# Mutating an antibody Fv against an archaeal RNA-binding protein

The target is an RNA-binding protein from Archaea: MTEHELKTWPDAFKAVWEGDKRYELRKDDRGFKVGDRLDLREWDPDTEAYLGRRIVAQVVYITRAGEFPGLQEGFCIMALQHCIRFSGG

The starting heavy (HC) and light (LC) variable domains, each numbered sequentially: VH: EVHLVESGGALVKPGGSLKLSCAASGFTFSTAVMSWVRQTPDKRLEWVATILSNGDVTYYPDSVKGQFTISRDNAKNTLYLQMSSLKSEDTAMYYCSIENLFGMVYWGQGTSVTVSS VL: DVLMTQTPLSLPVSLGDQASISCKSSQSFGPDVEIIEIEWYLQKPGQSPKLLVYKGSKRASGVPDRFSGSGSGTDFTLKISRVEAEDLGTYYCFQNLFNFRAFGGGTKLEIK

This is the structural model for those sequences.
């Protein structure tokens, strides 16, 4: 089991934080596996800075390129459950 | 329509073994997180095992770790619980359930296990 | 393992009363951590448990708005604003965190 730190833009971060979004579409470049955890860190691309909040979630299923024709090569979709929210203070 | 049917419950002697099955239909079994939950005669609910979609990742509470083994056959849409070294404390109704984003909405009707001399 | 301490064990009410059920998790991650993976279930005799609330406060499909869940830190509450006869049964809280899951001990909601 590996924990992967991922920069997450504020709008997408908010959607996961509030429970509206429970997936991540990412470049398949880290060896993501079912059972791994994602450490989603709120990161503002305009200021190039972390905002302090983060979410740790578990990957429960992965769709990889080649399993579905609409998924661009080199990308995967990860289904997430079991989120913990860290407010950062 | 989602349908979960547990089977294999029986009366067994202490120290015995038993394998439970849960036949699943009406959803994509191979993508689902599946759990076993038991209810003891005093009406307590106890989580006993969880298995992730590919079958390689499993979780157990300390009380049954090393005693129970959860497994799945995605080709047959079937969930299993292998129980060994059974004790009177393992007497319960055993349910399978689907664990998803909305919690455990779907439960089977349960299969009864009694461990008695 | 995580322990969920549920109180009270028995809650006698009259129809139309407000009811409140508490759960406390033995696991704390510190003051800046929010645990949202809390569920509440109702079980009637002869039936499997039925989900009422997930993610601490979200009502499951078909659950009346007289049910509300809340909580902060390690303390979680289910409230029923006006108890109806169909609400009678045993309530369980449930925490789902990564490698571990735990039910509370149950609260029997019954008529005085």
């Amino acid at each position: 089991m590996t924990e992967h730190e991922l920069k997450t833009w504020p709008d997408a971060f908010k959607a996961v934080w509030e429970g509206d979004k429970r997936y991540e579409l990412r470049k398949d470049d880290r060896g993501f596996k079912v059972g791994d955890r994602l450490d989603l860190r709120e990161w503002d691309p305009d200021t190039e800075a972390y905002l302090g909040r983060r979410i740790v979630a578990q990957v429960v299923y992965i769709t990889r390129a080649g399993e579905f024709p609409g998924l661009q090569e080199g990308f995967c979709i990860m289904a997430l459950q079991h989120c913990i929210r860290f407010s950062g203070g | 329509e989602v349908h979960l049917v547990e089977s294999g419950g029986a009366l067994v002697k202490p120290g015995g073994s038993l394998k439970l099955s849960c036949a699943a239909s009406g959803f994509t079994f191979s993508t689902a997180v599946m759990s076993w939950v038991r209810q003891t005669p005093d009406k307590r609910l106890e989580w006993v095992a969880t298995i992730l979609s590919n079958g390689d990742v499993t979780y157990y509470p300390d009380s049954v770790k090393g005693q129970f083994t959860i497994s799945r056959d995605n080709a047959k849409n079937t969930l299993y619980l292998q129980m060994s070294s059974l004790k009177s404390e393992d007497t319960a109704m055993y349910y399978c359930s689907i664990e998803n984003l909305f919690g455990m909405v779907y439960w089977g009707q349960g299969t009864s296990v009694t461990v008695s001399s | 393992d995580v322990l969920m301490t549920q109180t009270p064990l028995s809650l006698p009410v009259s129809l139309g009363d407000q009811a409140s059920i508490s759960c406390k998790s033995s696991q704390s991650f510190g003051p800046d951590v929010e645990i949202i993976e809390i569920e509440w279930y109702l079980q009637k005799p002869g039936q499997s448990p039925k989900l009422l609330v997930y993610k601490g406060s979200k009502r499951a499909s078909g659950v009346p708005d007289r049910f509300s869940g809340s909580g902060s830190g390690t303390d979680f509450t289910l409230k029923i604003s006006r108890v109806e006869a169909e609400d009678l049964g045993t309530y369980y809280c449930f925490q789902n965190l990564f490698n571990f899951r735990a039910f509370g001990g149950g609260t029997k909601l019954e008529i005085k």

All structures and effects on binding described here come from computation, not experiment.

## Step 1: HC L52E + HC N54F + LC D32T + LC K55R

HC Leu52 and Asn54 rest against target Val34, LC Asp32 hydrogen-bonds through its backbone to target Ser87, and LC Lys55 lies near the like-charged target Arg22. With all four mutated, predicted binding is much weaker. No reliable binding mode emerges. A charge beside the nonpolar valine may be costly, but no mutation is isolated.

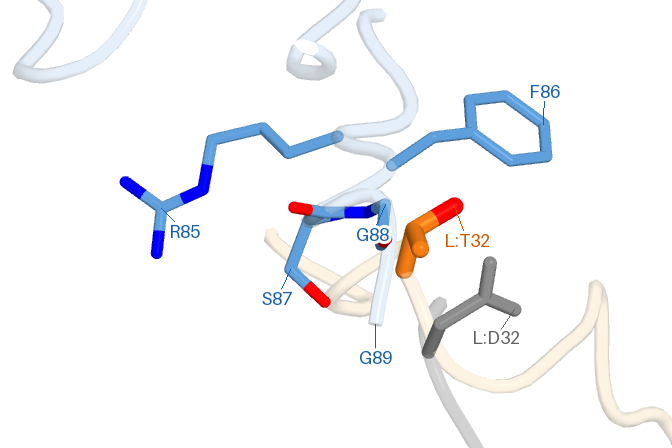
LC D32T overlaid on the earlier pose near target Arg85 to Gly89, with the old side chain gray, the new orange and the target blue. Here and below, any dashes link polar atoms that lie close in one sampled model; a bond that most other predictions lack is treated as absent in the text.

## Step 2: HC E99D

HC Glu99, in CDR-H3, grazes target Gln81 and His82. Shortening it is computed to be highly unfavorable. The complex cannot be placed with confidence, a loss these faint contacts do not explain.

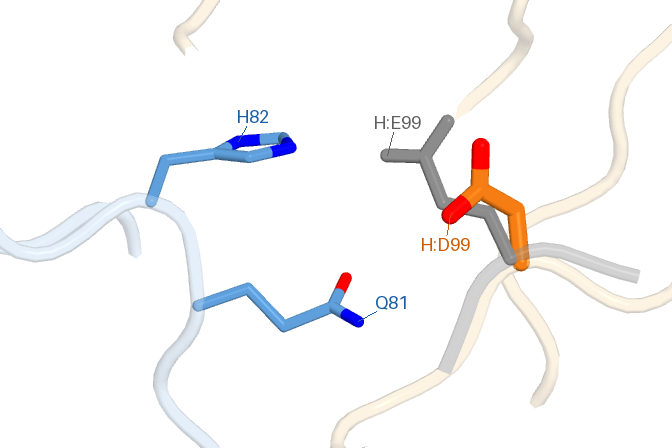
HC E99D beside target Gln81 and His82.

## Step 3: HC L101Q

HC Leu101, also in CDR-H3, lies against target Arg22 and Gln81. The predicted effect of glutamine is negative. It retains only the Arg22 contact, so lost packing may matter in this background.

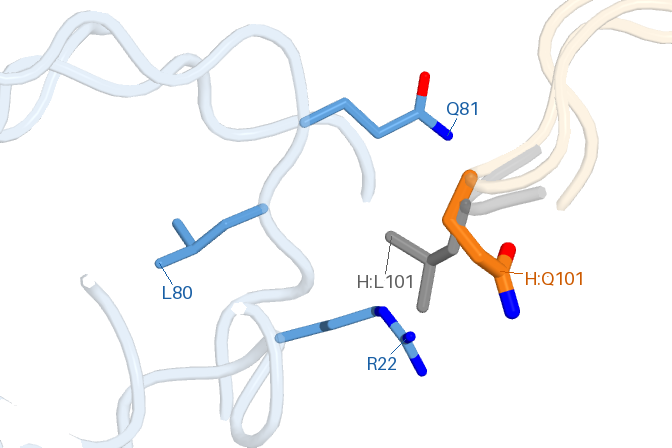
HC L101Q with target Arg22, Leu80 and Gln81.

## Step 4: LC I38V

LC Ile38, in CDR-L1, has no persistent target contact. Valine leaves predicted binding essentially unchanged and likewise stays clear of the target. The starting design remains the parent sequence.

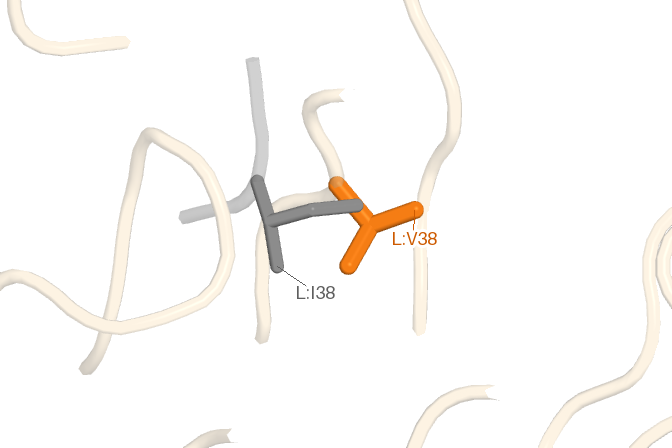
LC I38V, with no target residue close enough to show.

## Step 5: HC D56G + HC N100D + LC K58N + LC R101N

HC Asp56 makes no lasting contact, HC Asn100 brushes target Gln81, LC Lys58 brushes target Glu18, and LC Arg101 hydrogen-bonds to target His82. The combination is predicted to diminish binding sharply. Without a dependable model of the complex, the cause remains open.

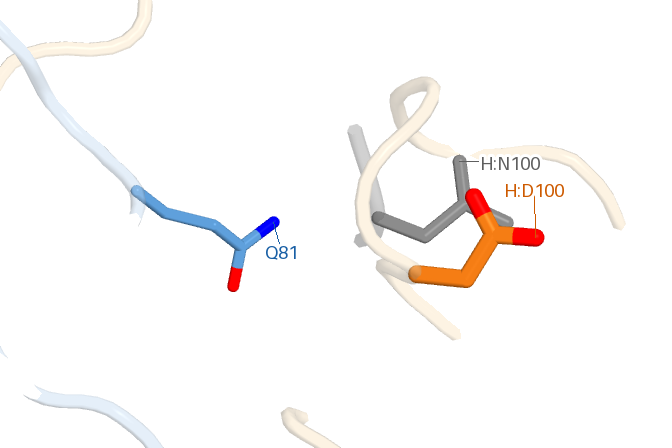
HC N100D near target Gln81.

## Step 6: HC N54Y + LC F98V

HC Asn54 touches target Val34, while LC Phe98 in CDR-L3 spreads across target Arg37, Val56, Ala57, Gln58, His82 and Ile84. The predicted effect is strongly negative, and no credible docking results. Valine probably cannot cover the strand surface that the ring did, although the tyrosine may share responsibility.

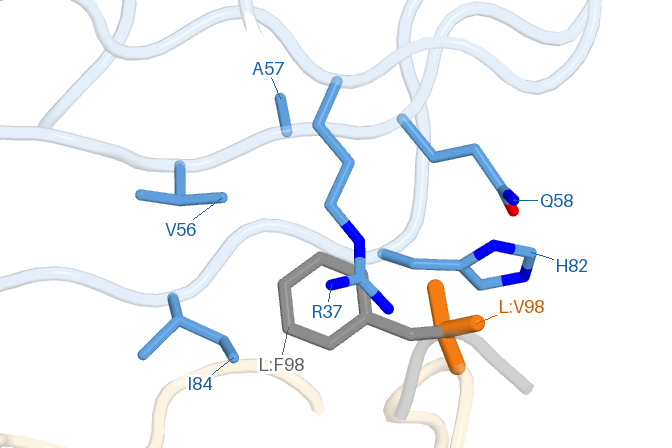
LC F98V among target Arg37, Val56, Ala57, Gln58, His82 and Ile84.

## Step 7: HC L101Q + LC N96I + LC R101Y

HC Leu101 contacts target Arg22 and Gln81; LC Asn96 and Arg101 both hydrogen-bond to target His82. Predicted binding is stronger, and this variant becomes the parent sequence.

HC Gln101 keeps the Arg22 contact. LC Ile96 lies against His82, LC Tyr101 hydrogen-bonds to it, and HC Glu99 now engages both Gln81 and His82. LC Lys55 no longer crowds Arg22, though LC Phe29 and Glu37 each lose a contact. Since glutamine alone was unfavorable, the gain presumably depends on the changed surroundings of His82.

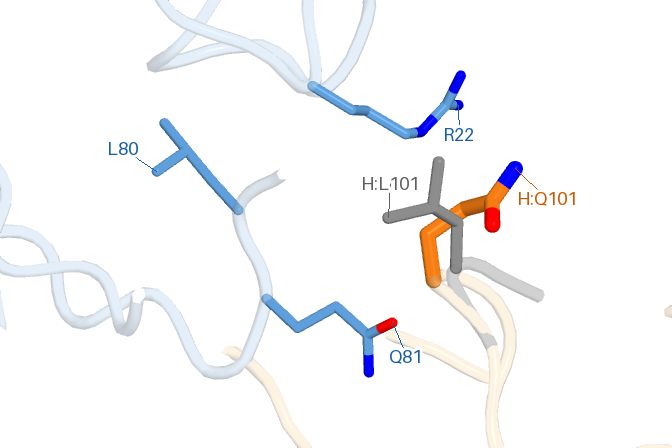
HC L101Q with target Arg22, Leu80 and Gln81.

## Step 8: HC F102W

HC Phe102, in CDR-H3, lacks a regular target contact. Enlarging it is computed to be neutral. Tryptophan only skims target Arg22, apparently too lightly to matter, and is not retained.

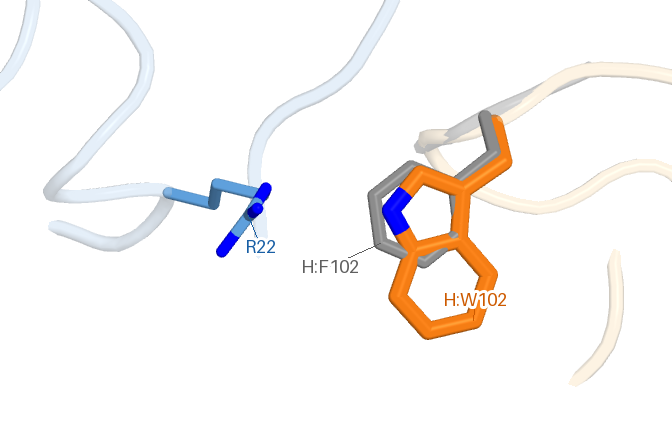
HC F102W near target Arg22.

## Step 9: HC S53T + HC E99D

HC Ser53, in CDR-H2, hydrogen-bonds to the backbone of target Val60, and HC Glu99 now bonds to target Gln81 and His82. The pair is predicted to boost binding and is carried forward.

Threonine preserves the bond and adds contact with target Tyr61, plausibly through its extra methyl group. Aspartate bonds to His82 and, through its backbone, to Gln81. The contrast with step 2 may reflect the threonine or the remodelled His82 neighborhood.

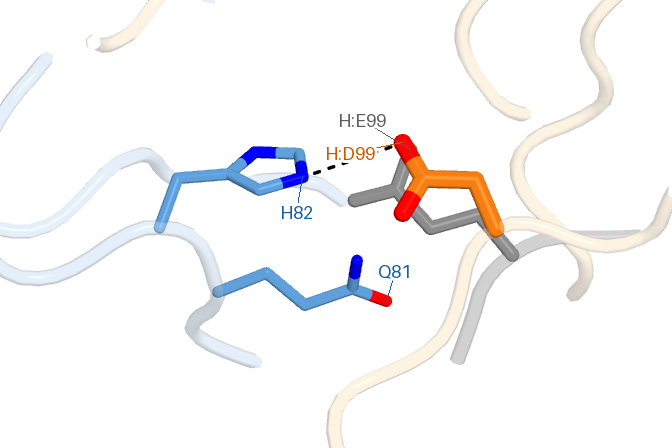
HC E99D beside target Gln81 and His82.

## Step 10: HC N54K + LC I36T

HC Asn54 sits against target Val34, and LC Ile36 in CDR-L1 against target Cys83 and Arg85. Predicted binding is far weaker. Lysine still touches Val34, while threonine keeps the Arg85 contact and hydrogen-bonds to the Cys83 backbone. Reduced nonpolar packing or the added positive charge could outweigh that bond.

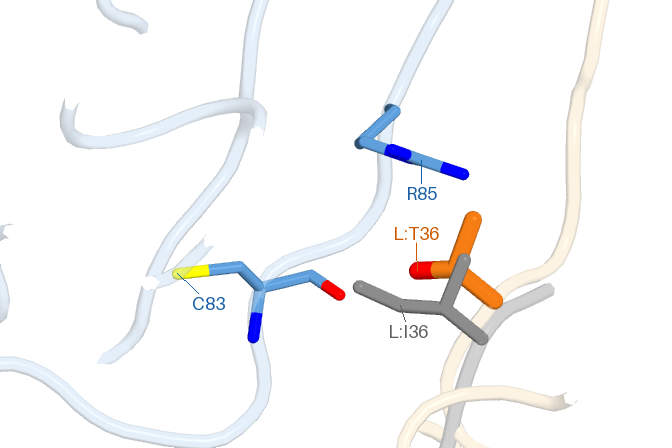
LC I36T with target Cys83 and Arg85.

## Step 11: LC N99D

LC Asn99, in CDR-L3, only just reaches target Arg37. Aspartate is computed to be favorable and enters the parent sequence. Direct contact stays marginal, but the opposite charges probably attract. LC Phe98 also gains packing with target Ala57 and Gln58, and HC Phe102 with target Arg22.

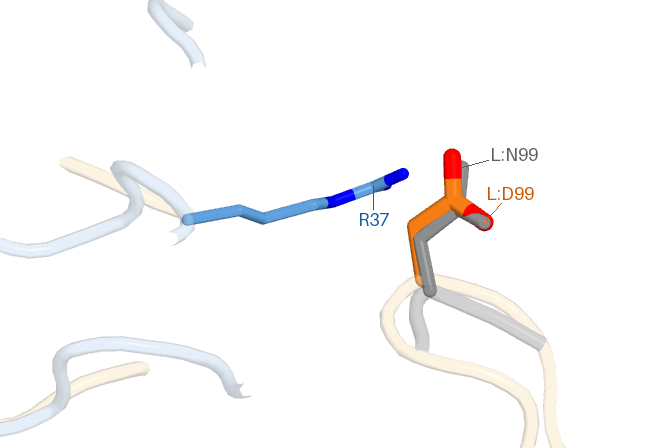
LC N99D near target Arg37.

## Step 12: HC N54D + LC I35M + LC Y101N

HC Asn54 touches target Val34, LC Ile35 has no stable contact, and LC Tyr101 by now only grazes target His82. The predicted effect is neutral, so the parent sequence stands.

HC Asp54 keeps the Val34 contact, LC Met35 packs against target Arg85 and pairs with its backbone, and LC Asn101 loses contact. LC Glu34 gains target Trp17 and Phe86 but loses its Arg85 salt bridge, suggesting that gains and losses cancel.

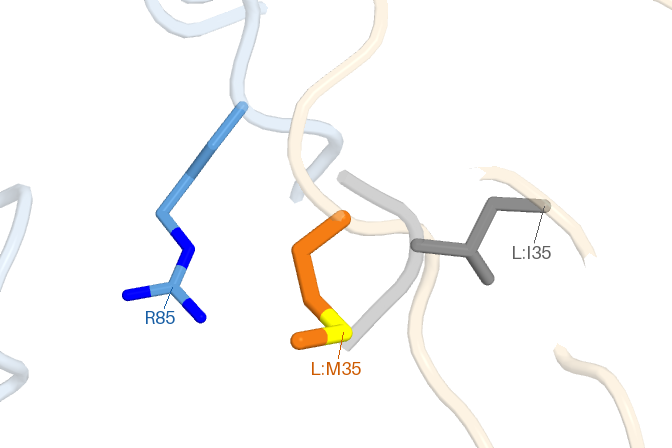
LC I35M beside target Arg85.

## Step 13: LC I35M + LC Y101N

The same two LC positions, one out of contact and one grazing target His82, now change alone. This is predicted to diminish binding. Methionine again engages target Arg85 and asparagine makes no steady contact, which does not explain the decline. Comparison with step 12 suggests that HC N54D compensated there.

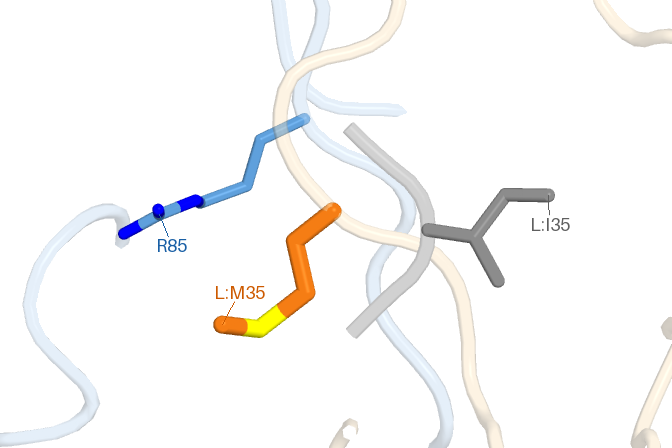
LC I35M beside target Arg85.

## Step 14: HC Q101L

HC Gln101 rests against target Arg22. Restoring leucine is computed to be unfavorable, even though contact with target Gln81 returns. Taken with step 3, this implies that the preference depends on neighboring residues rather than on packing alone.

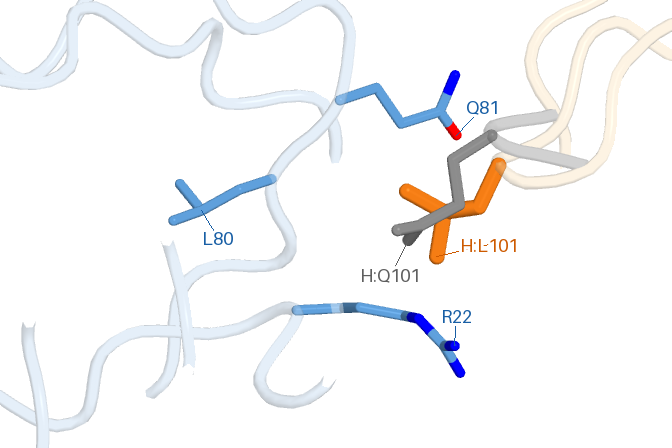
HC Q101L with target Arg22, Leu80 and Gln81.

## Step 15: LC E34Y + LC I35M + LC I38V + LC Y101N

LC Glu34, in CDR-L1, forms a salt bridge and a backbone hydrogen bond with target Arg85. LC Ile35 and Ile38 lack steady contacts, and LC Tyr101 skims target His82. Predicted binding is stronger, and all four mutations are kept.

LC Tyr34 retains the backbone bond and lies against target Trp17, Arg85, Phe86 and Ser87. LC Met35 adds another backbone bond to Arg85, while LC Val38 and Asn101 stay clear. Given steps 4 and 13, broad aromatic packing is the likeliest source of the gain, although tyrosine is never tested alone.

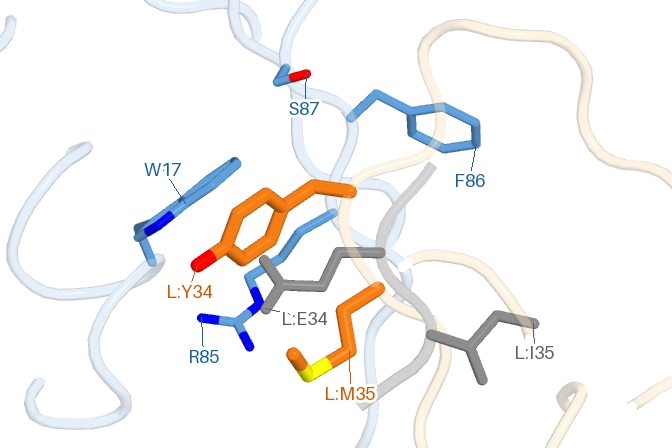
LC E34Y and I35M with target Trp17, Arg85, Phe86 and Ser87.

## The resulting design

The best design carries HC S53T + E99D + L101Q and LC E34Y + I35M + I38V + N96I + N99D + R101N. Its interface is confidently modelled, and its predicted binding is far stronger than at the start.

Final sequences: VH: EVHLVESGGALVKPGGSLKLSCAASGFTFSTAVMSWVRQTPDKRLEWVATILTNGDVTYYPDSVKGQFTISRDNAKNTLYLQMSSLKSEDTAMYYCSIDNQFGMVYWGQGTSVTVSS VL: DVLMTQTPLSLPVSLGDQASISCKSSQSFGPDVYMIEVEWYLQKPGQSPKLLVYKGSKRASGVPDRFSGSGSGTDFTLKISRVEAEDLGTYYCFQILFDFNAFGGGTKLEIK

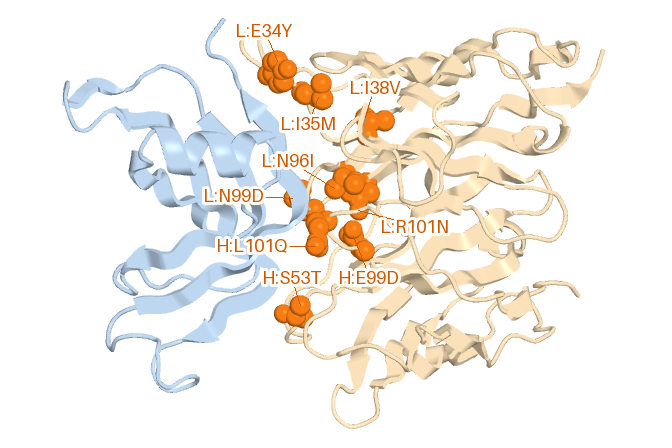
The final complex, with the target pale blue, the binder pale orange and the side chains that differ from the start as orange spheres.

## What the target wants from a binder

The predictions favor a binder that follows the target from Gln81 to Ser87. CDR-L1 supplies backbone hydrogen bonds to Arg85 and Ser87, with an aromatic side chain at LC 34 reaching Trp17 and Phe86. Target His82 suits nonpolar packing from LC Ile96 alongside hydrogen bonds from HC Asp99 and LC Glu37.

The models also favor a large ring at LC 98, spanning target Val56 to Gln58 and Ile84, and an acid at LC 99, which finally forms a salt bridge with target Arg37. HC Thr53 suits target Val60 and Tyr61. HC Gln101 beside target Arg22 is preferred only once its surroundings have changed.

Mutations to avoid, with the caveat that each appears only in combinations, are shrinking LC Phe98, making LC Ile36 polar, charging HC Leu52, and placing aromatic or basic residues at HC 54.